# A minibinder interface on an acyl-CoA thioesterase

Target, an acyl-CoA thioesterase from a candidate division Zixibacteria bacterium: MYELDINIKLHETDAAGVLFFGNYFKLAHDTYEQYMQSIGFDFRYIIDKASYLILIVHAESDFHKPVYVGDAVRVTMSVEKIRHTSFELVYYVSHKNSQQEGNHFQSLPEGEYNVATVKTVHVVVDKESGKPTSLPDQLKAELEKLIQPA

Starting design, a minibinder of 94 residues: GEIDVDPKPRVDNGRITVDATLTWTDDDGERETLHLRQEFELDGNNLSFRQDLDPDDLEVLVKLAAFLREQGIDPENYILLPVPMDFAPNLPYD

Predicted structure:
């Protein structure tokens, strides 16, 4: 799995200081982008130089608990499935610290807990034809390292 | 340089389905249309959200990415989410 720790900022929250649900996709996207850069598939290269794009054609999420401004969260990304022209990512958003006094958190056991799950389906698409094309071999090999055991 | 969004919501037993049509004029003067389906479901305190691109519109999504780039907006690597903000105040994270 690949992990990113993020502190929730004021501009990402509503008037009550609660993280907007749409910004969970931005947290997932930031994690995905950093991972792709770490394996040599940064988005600037893809947009400017590659013969393909990687487009999201499906997104889903389940939101279990609110997250507030100033909270520290961990995004854990893994690969759910790899196909010939597509792949599926799953993200778990976990709250790292529930012990702060005077905030809006419920009292929780020590440790991390899952506040949201995000899943996305990505399709590799040839830029000229607009049609699905096979995953680059090196990308497929790196994604295979992130598959979680059943 | 505007994207027109025409959401068509339906409510069925605590599920909201939005069939959204996005329309814009590209740099060549051609009208482009993209179809998205969004589903919202609230089950107790849990919100579930799904968004799907119409499979026939994949080529149109490529055109949208190019259009956004021409406007100085970096296209994201996932579907743009034309979520009506009036759903947010009734959700657990609000």
């Amino acid at each position: 799995m690949y992990e990113l720790d993020i502190n929730i900022k004021l501009h990402e929250t509503d008037a009550a200081g609660v993280l907007f649900f749409g910004n969970y996709f931005k947290l997932a996207h930031d994690t995905y982008e950093q991972y792709m850069q770490s394996i040599g598939f940064d988005f600037r290269y893809i947009i400017d130089k590659a013969s393909y794009l990687i487009l999201i054609v499906h997104a889903e999420s389940d939101f279990h608990k609110p997250v507030y401004v100033g909270d520290a969260v961990r995004v854990t990304m893994s690969v759910e499935k790899i196909r010939h022209t597509s792949f599926e990512l799953v993200y778990y958003v976990s709250h790292k610290n529930s012990q702060q006094e005077g905030n809006h958190f419920q009292s929780l056991p020590e440790g991390e807990y899952n506040v949201a799950t995000v899943k996305t389906v990505h399709v590799v698409v040839d830029k000229e034809s607009g049609k699905p094309t096979s995953l680059p071999d090196q990308l497929k090999a790196e994604l295979e390292k992130l598959i979680q055991p059943a | 340089g505007e994207i027109d969004v025409d959401p068509k919501p339906r409510v069925d037993n605590g599920r909201i389905t939005v069939d959204a049509t996005l329309t814009w004029t590209d740099d060549d003067g051609e009208r482009e249309t993209l179809h998205l389906r969004q589903e919202f479901e609230l089950d107790g305190n849990n919100l579930s959200f799904r968004q799907d691109l119409d499979p026939d519109d994949l080529e149109v999504l490529v055109k949208l990415a190019a259009f956004l780039r021409e406007q100085g907006i970096d296209p994201e690597n996932y579907i743009l989410l034309p979520v009506p903000m009036d759903f947010a105040p009734n959700l657990p994270y609000d």

The site ran along a target strand, from Val57 to Phe63, with which the binder's fourth strand paired through the backbones of Leu47, Phe49, Gln51 and Leu53. Binder Phe40 and Phe49 rested against target Phe21, and Phe49 also reached target Phe25. The binder's first helix lay across target Ile47, Leu55, Val125 and Pro132.

All structures here were computed, so every effect on binding is a prediction and not a measurement. Each mutant was made from, and compared with, the best design up to that point, called the incumbent. Residues belong to the binder unless marked as the target's.

## The binder's tail and the rim of the site

It seemed from the prediction that asparagine in place of Pro92 left affinity for the target far lower. The proline had only grazed target Pro66, yet the mutant could not be placed on the target with confidence. So light a contact does not explain the loss, though proline's rigidity may have helped shape the tail.

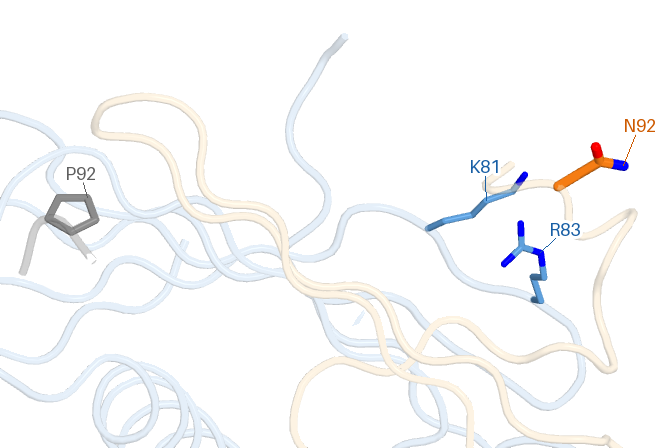
Asparagine (orange) in place of Pro92 (gray), with target Lys81 and Arg83 (blue). Here and below, any dashes link polar atoms that lie close in one sampled model; only those that persist from model to model count as bonds in the text.

In the mutant with aspartate in place of Glu59, the modelled bond with the target was about as strong as in the incumbent. Glutamate had brushed target Ser129 and Gly130, while the shorter acid brushed only the glycine. Elsewhere, Arg69 came near the like charge of target Arg44. Side-chain length seemed to matter little at this rim position, and Glu59 stayed.

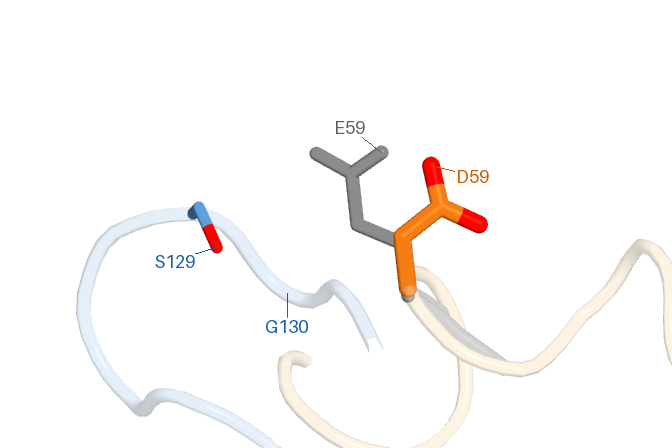
Aspartate in place of Glu59, with target Ser129 and Gly130.

## The paired strand and its flanks

Were the binder to take on arginine in place of Phe49 and serine in place of Glu59, the predicted result would be a large loss of binding. No reliable complex emerged. Phe49 had packed against target Phe21 and Phe25, a nonpolar setting likely to suit a charge poorly, whereas Glu59 had been peripheral. The effects of the two mutations were not separated, however.

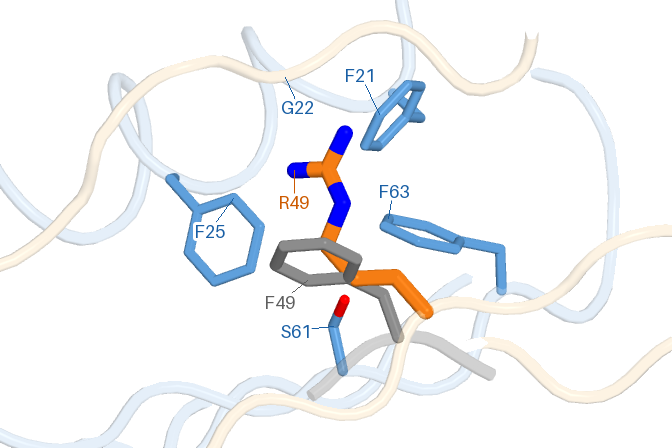
Arginine in place of Phe49, with target Phe21, Phe25, Ser61 and Phe63.

Leucine in place of Arg50, with threonine in place of Val83, was computed to be strongly unfavorable for binding. Arg50 had lain against target Glu60, and Val83 had just reached target Phe21. The mutant had no dependable placement. Losing a positive charge beside an acid could have hurt, as could adding a hydroxyl near an aromatic patch.

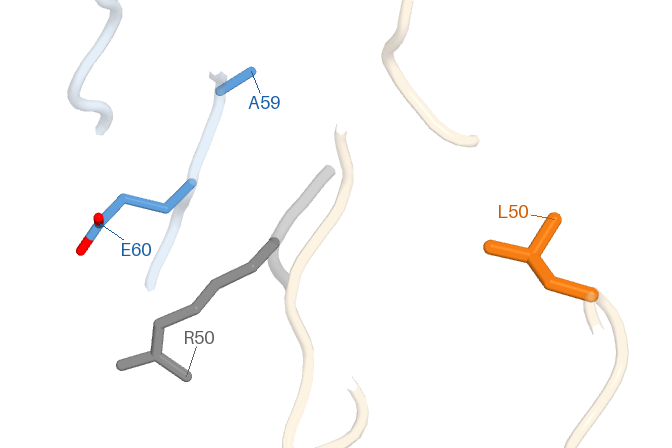
Leucine in place of Arg50, with target Ala59 and Glu60.

In the presence of leucine in place of both Arg50 and Gln51, predicted binding appeared greatly diminished. Gln51 had hydrogen-bonded through its backbone to target His58 and Ala59. Leucine could in principle do the same, but the mutant's position was too uncertain to tell. Both mutants carrying Leu50 had now fared badly, which cast suspicion on it without isolating it.

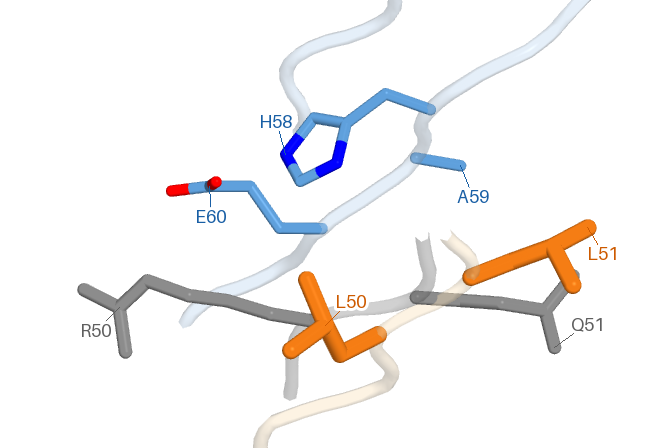
Leucines in place of Arg50 and Gln51, with target His58, Ala59 and Glu60.

It seemed that lysine in place of Arg50, with asparagine in place of Asp94, left predicted affinity about where it was. Lysine lay against target Glu60 as arginine had, consistent with either long, positive side chain serving there. Asp94 had lacked a steady partner, and Asn94 only skimmed target Asp14 and the target stretch from Val18 to Phe21. The pair was not adopted.

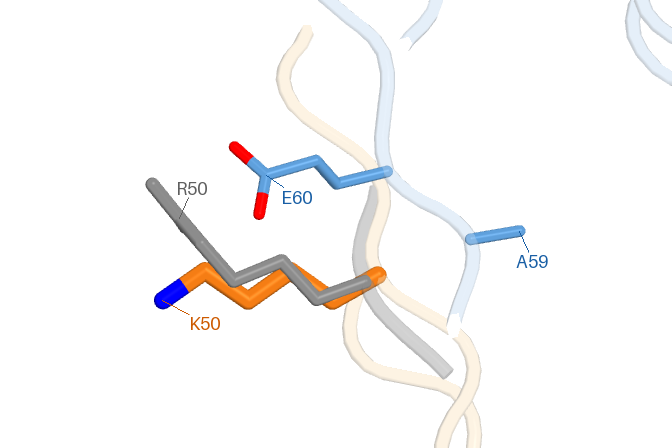
Lysine in place of Arg50, with target Ala59 and Glu60.

In the mutant with valine in place of Asp94, the computed bond with the target roughly matched the incumbent's. Neither residue made a lasting contact, so exchanging a charge for a nonpolar group at the chain's end probably had little to act on. The starting design remained the incumbent.

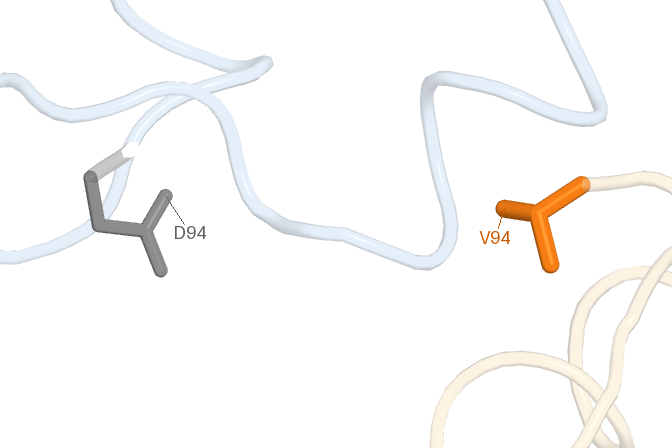
Valine in place of Asp94, with no target residue near enough to be drawn.

Were the binder to carry aspartate in place of Leu61, the expected result would be a severe loss of binding. Leu61, on the first helix, had packed against target Leu55, and its replacement left no trustworthy model of the complex. A short, charged side chain presumably gave up that hydrophobic contact while being costly to withdraw from water.

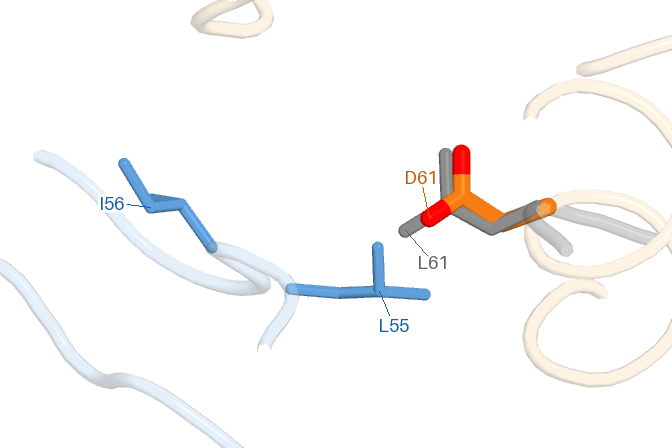
Aspartate in place of Leu61, with target Leu55 and Ile56.

For tryptophan in place of Leu47 together with glutamate in place of Gln51, the binding prediction was highly unfavorable. Leu47 had both packed against target Phe63 and paired with its backbone, while Gln51 had paired with target Ala59. The mutant found no convincing fit. Either the bulky ring or the new charge might have disturbed the strand.

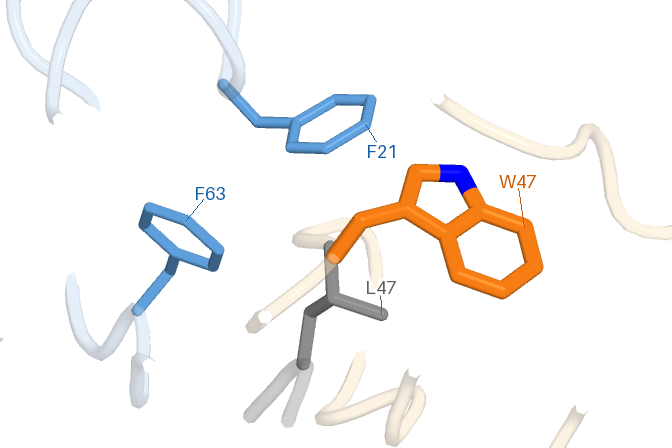
Tryptophan in place of Leu47, with target Phe21 and Phe63.

With leucine in place of Phe49, modelled binding appeared sharply reduced. The phenylalanine had sat against target Phe21 and Phe25 while its backbone paired with target Ser61, and the mutant could not be positioned reliably. Because leucine is also nonpolar and was the only mutation, hydrophobicity alone seemed insufficient: the ring's size or flat shape probably mattered.

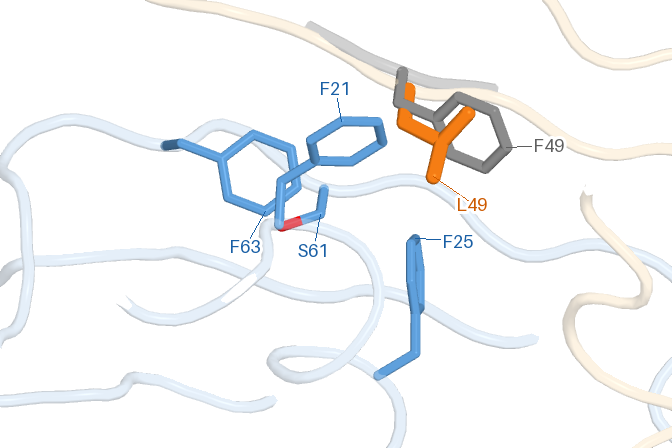
Leucine in place of Phe49, with target Phe21, Phe25, Ser61 and Phe63.

## The surfaces under the binder's helices

It seemed that leucine in place of Asn77 left predicted affinity higher. On the second helix, asparagine had scarcely met target His29, whereas leucine packed against target Lys26 and His29, plausibly using the lysine's hydrocarbon stem and the histidine's ring. Nearby, Asp74 gained a hydrogen bond to target His29, and Glu76 settled against target His29 and Leu55. This mutant became the incumbent.

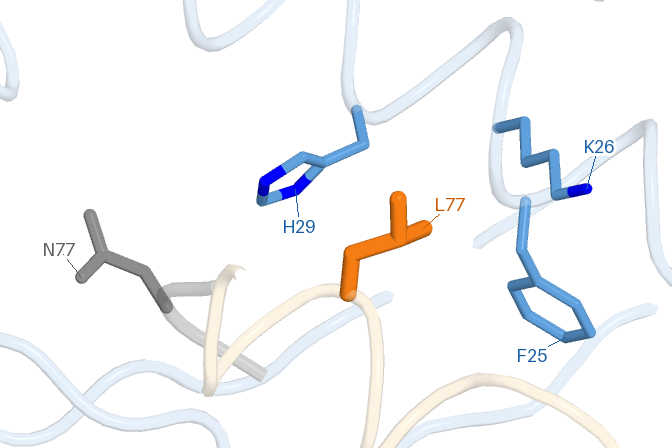
Leucine in place of Asn77, with target Phe25, Lys26 and His29.

In the mutant with histidine in place of Leu53 and phenylalanine in place of Leu61, the predicted bond with the target was far weaker than in the incumbent. The leucines had packed against target Val57 and Leu55, respectively, and no credible arrangement replaced those contacts. Polarity at the first position or bulk at the second could have been responsible.

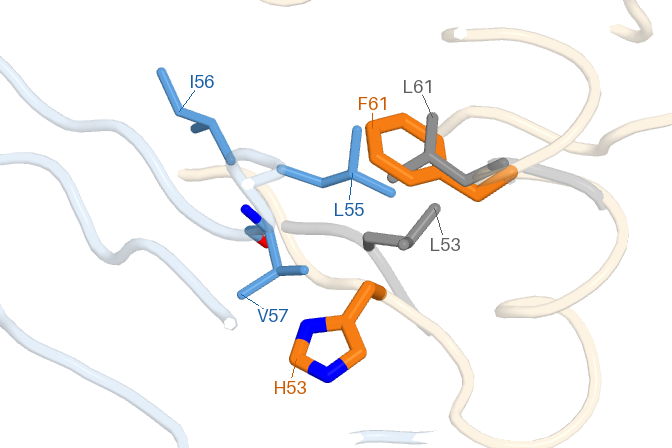
Histidine in place of Leu53 and phenylalanine in place of Leu61, with target Leu55, Ile56 and Val57.

Were the binder to take on isoleucine in place of Leu53 and lysine in place of Arg69, essentially no change in binding would be expected. Isoleucine preserved the backbone pairing and packing with target Val57, and lysine still leaned on target Ile47, as befitted conservative exchanges. Glu76 gained a hydrogen bond to target Tyr32 and Tyr93 packed against target Val18, without evident benefit. The incumbent stood.

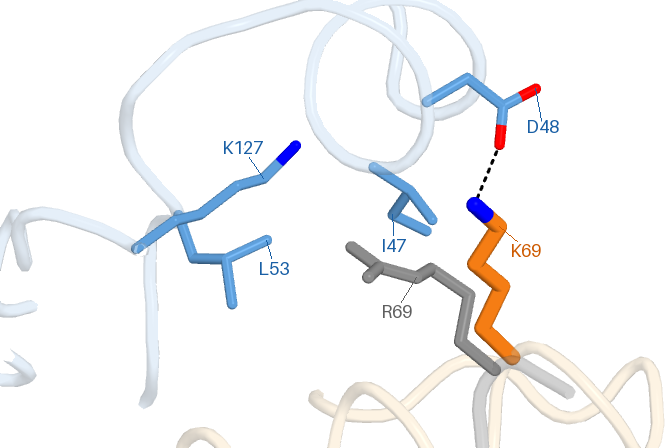
Lysine in place of Arg69, with target Ile47, Asp48, Leu53 and Lys127.

Lysine in place of Val62 was predicted to be very unfavorable for binding. In the incumbent, the valine had sat against target Gly130, while the mutant's placement was uncertain. Close packing against a glycine probably left little room for a long, charged side chain, and target Lys127 nearby may have added repulsion.

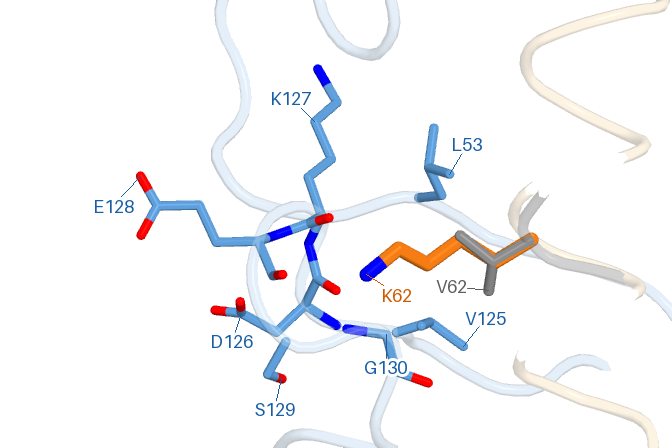
Lysine in place of Val62, with target Val125, Lys127 and Gly130.

In the presence of asparagine in place of both Arg69 and Asp94, computed binding appeared enhanced. Asn69 kept the packing against target Ile47, position 94 still had no steady partner, and Pro82 lost its contact with target Gly22, so the contacts did not explain the gain. Removing a positive charge near target Arg44 and Lys127 may have helped, but neither mutation was tried alone. Both were carried forward with Leu77.

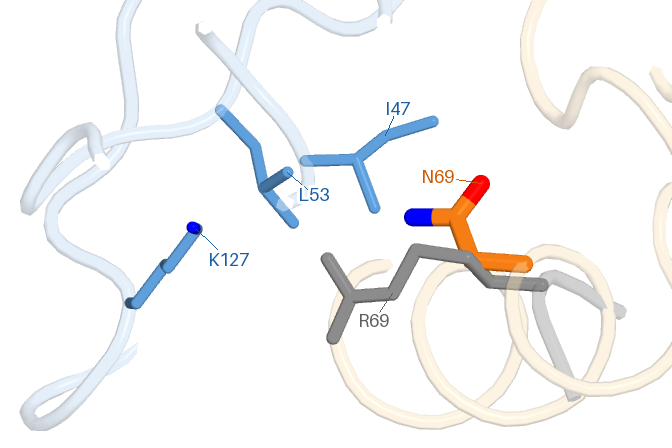
Asparagine in place of Arg69, with target Ile47, Leu53 and Lys127.

## Around target Ile56 and Val125

It seemed that tryptophan in place of Glu76 left modelled affinity lower. In this incumbent, glutamate had hydrogen-bonded to target Tyr32, target His122 and the backbone of target Ile56, while packing along target Ile54, Leu55 and Ile56. Tryptophan lay against target His29 and Phe43 instead. That aromatic packing apparently did not repay the lost contacts, and the mutation was dropped.

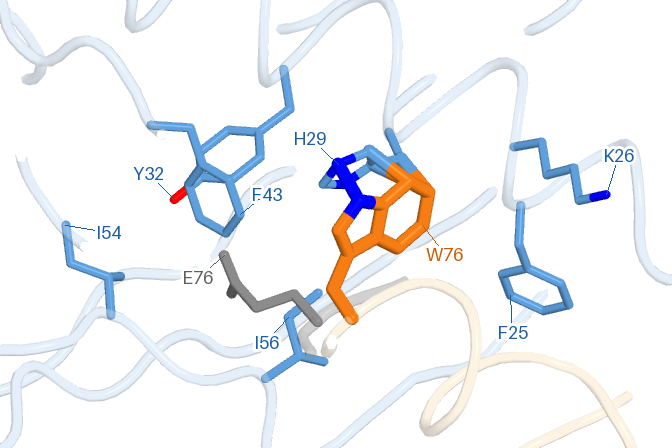
Tryptophan in place of Glu76, with target His29, Tyr32, Phe43, Ile54 and Ile56.

In the mutant with lysine in place of Val62 and asparagine in place of Pro92, the computed bond with the target was much weaker than in the incumbent. Val62 had been resting on target Val125, Pro92 had no persistent contact, and the mutant gave no reliable complex. Each mutation had been damaging alone, and combining them on this background brought no rescue.

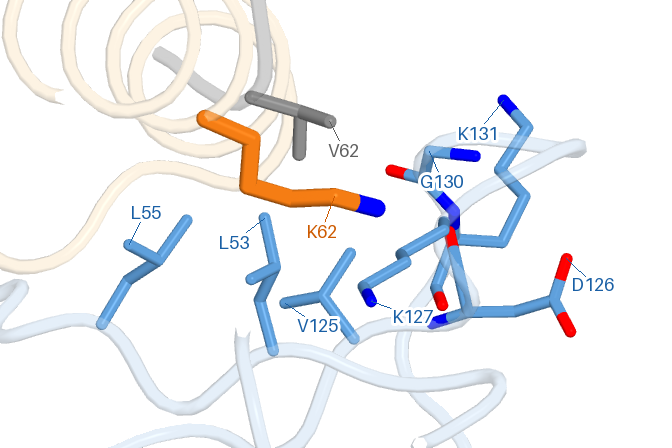
Lysine in place of Val62, with target Leu55, Val125, Lys127 and Gly130.

Were the binder to take on asparagine in place of Glu76, the predicted result would be an improvement in binding. Asparagine gave up the hydrogen bonds to target Tyr32 and His122, but bonded to the backbones of both target Ile54 and Ile56 and still packed against target Leu55 and Ile56. An amide can donate as well as accept hydrogen bonds, so it probably matched that backbone better than glutamate or tryptophan, with no charge to bury. The mutation was kept.

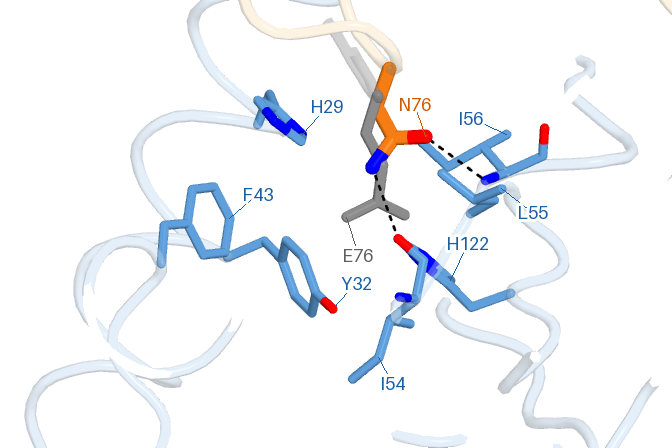
Asparagine in place of Glu76, with target Tyr32, Ile54, Leu55, Ile56 and His122.

## The interface as a whole

The best design overall: GEIDVDPKPRVDNGRITVDATLTWTDDDGERETLHLRQEFELDGNNLSFRQDLDPDDLEVLVKLAAFLNEQGIDPNLYILLPVPMDFAPNLPYN

It carried leucine in place of Asn77 and asparagine in place of Arg69, Glu76 and Asp94, and was predicted to bind far better than the starting design. Its interface was modelled with confidence.

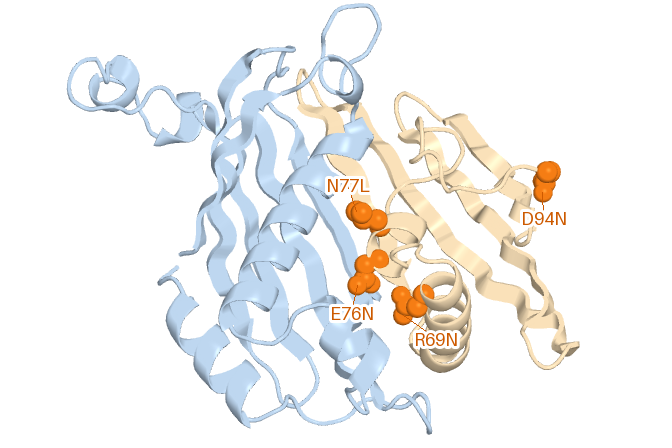
The final complex, with the target pale blue, the binder pale orange and the side chains that differ from the start as orange spheres.

The predictions favored a binder that paired a strand with the target's Val57 to Phe63 stretch and covered the nonpolar surfaces beside it. On that strand, they favored phenylalanine at 49, against target Phe25, and accepted leucine or isoleucine at 53 and arginine or lysine at 50. On the first helix, they favored aliphatic Leu61 and Val62, facing target Leu55 and Val125. The gains traceable to single mutations lay on the second helix: a small neutral amide at 76 for the backbone of target Ile54 and Ile56, and leucine at 77 against target Lys26 and His29. Asn69 and Asn94 were favored as a pair.

The predictions argued against aspartate at 61, lysine at 62, a bulky ring at 76, giving up the ring at 49, and exchanging Pro92 for asparagine, however little that proline touched. Trp47, Leu50, His53, Phe61, Thr83 and the replacements of Gln51 were disfavored only in double mutants, so the case against each remained unproven.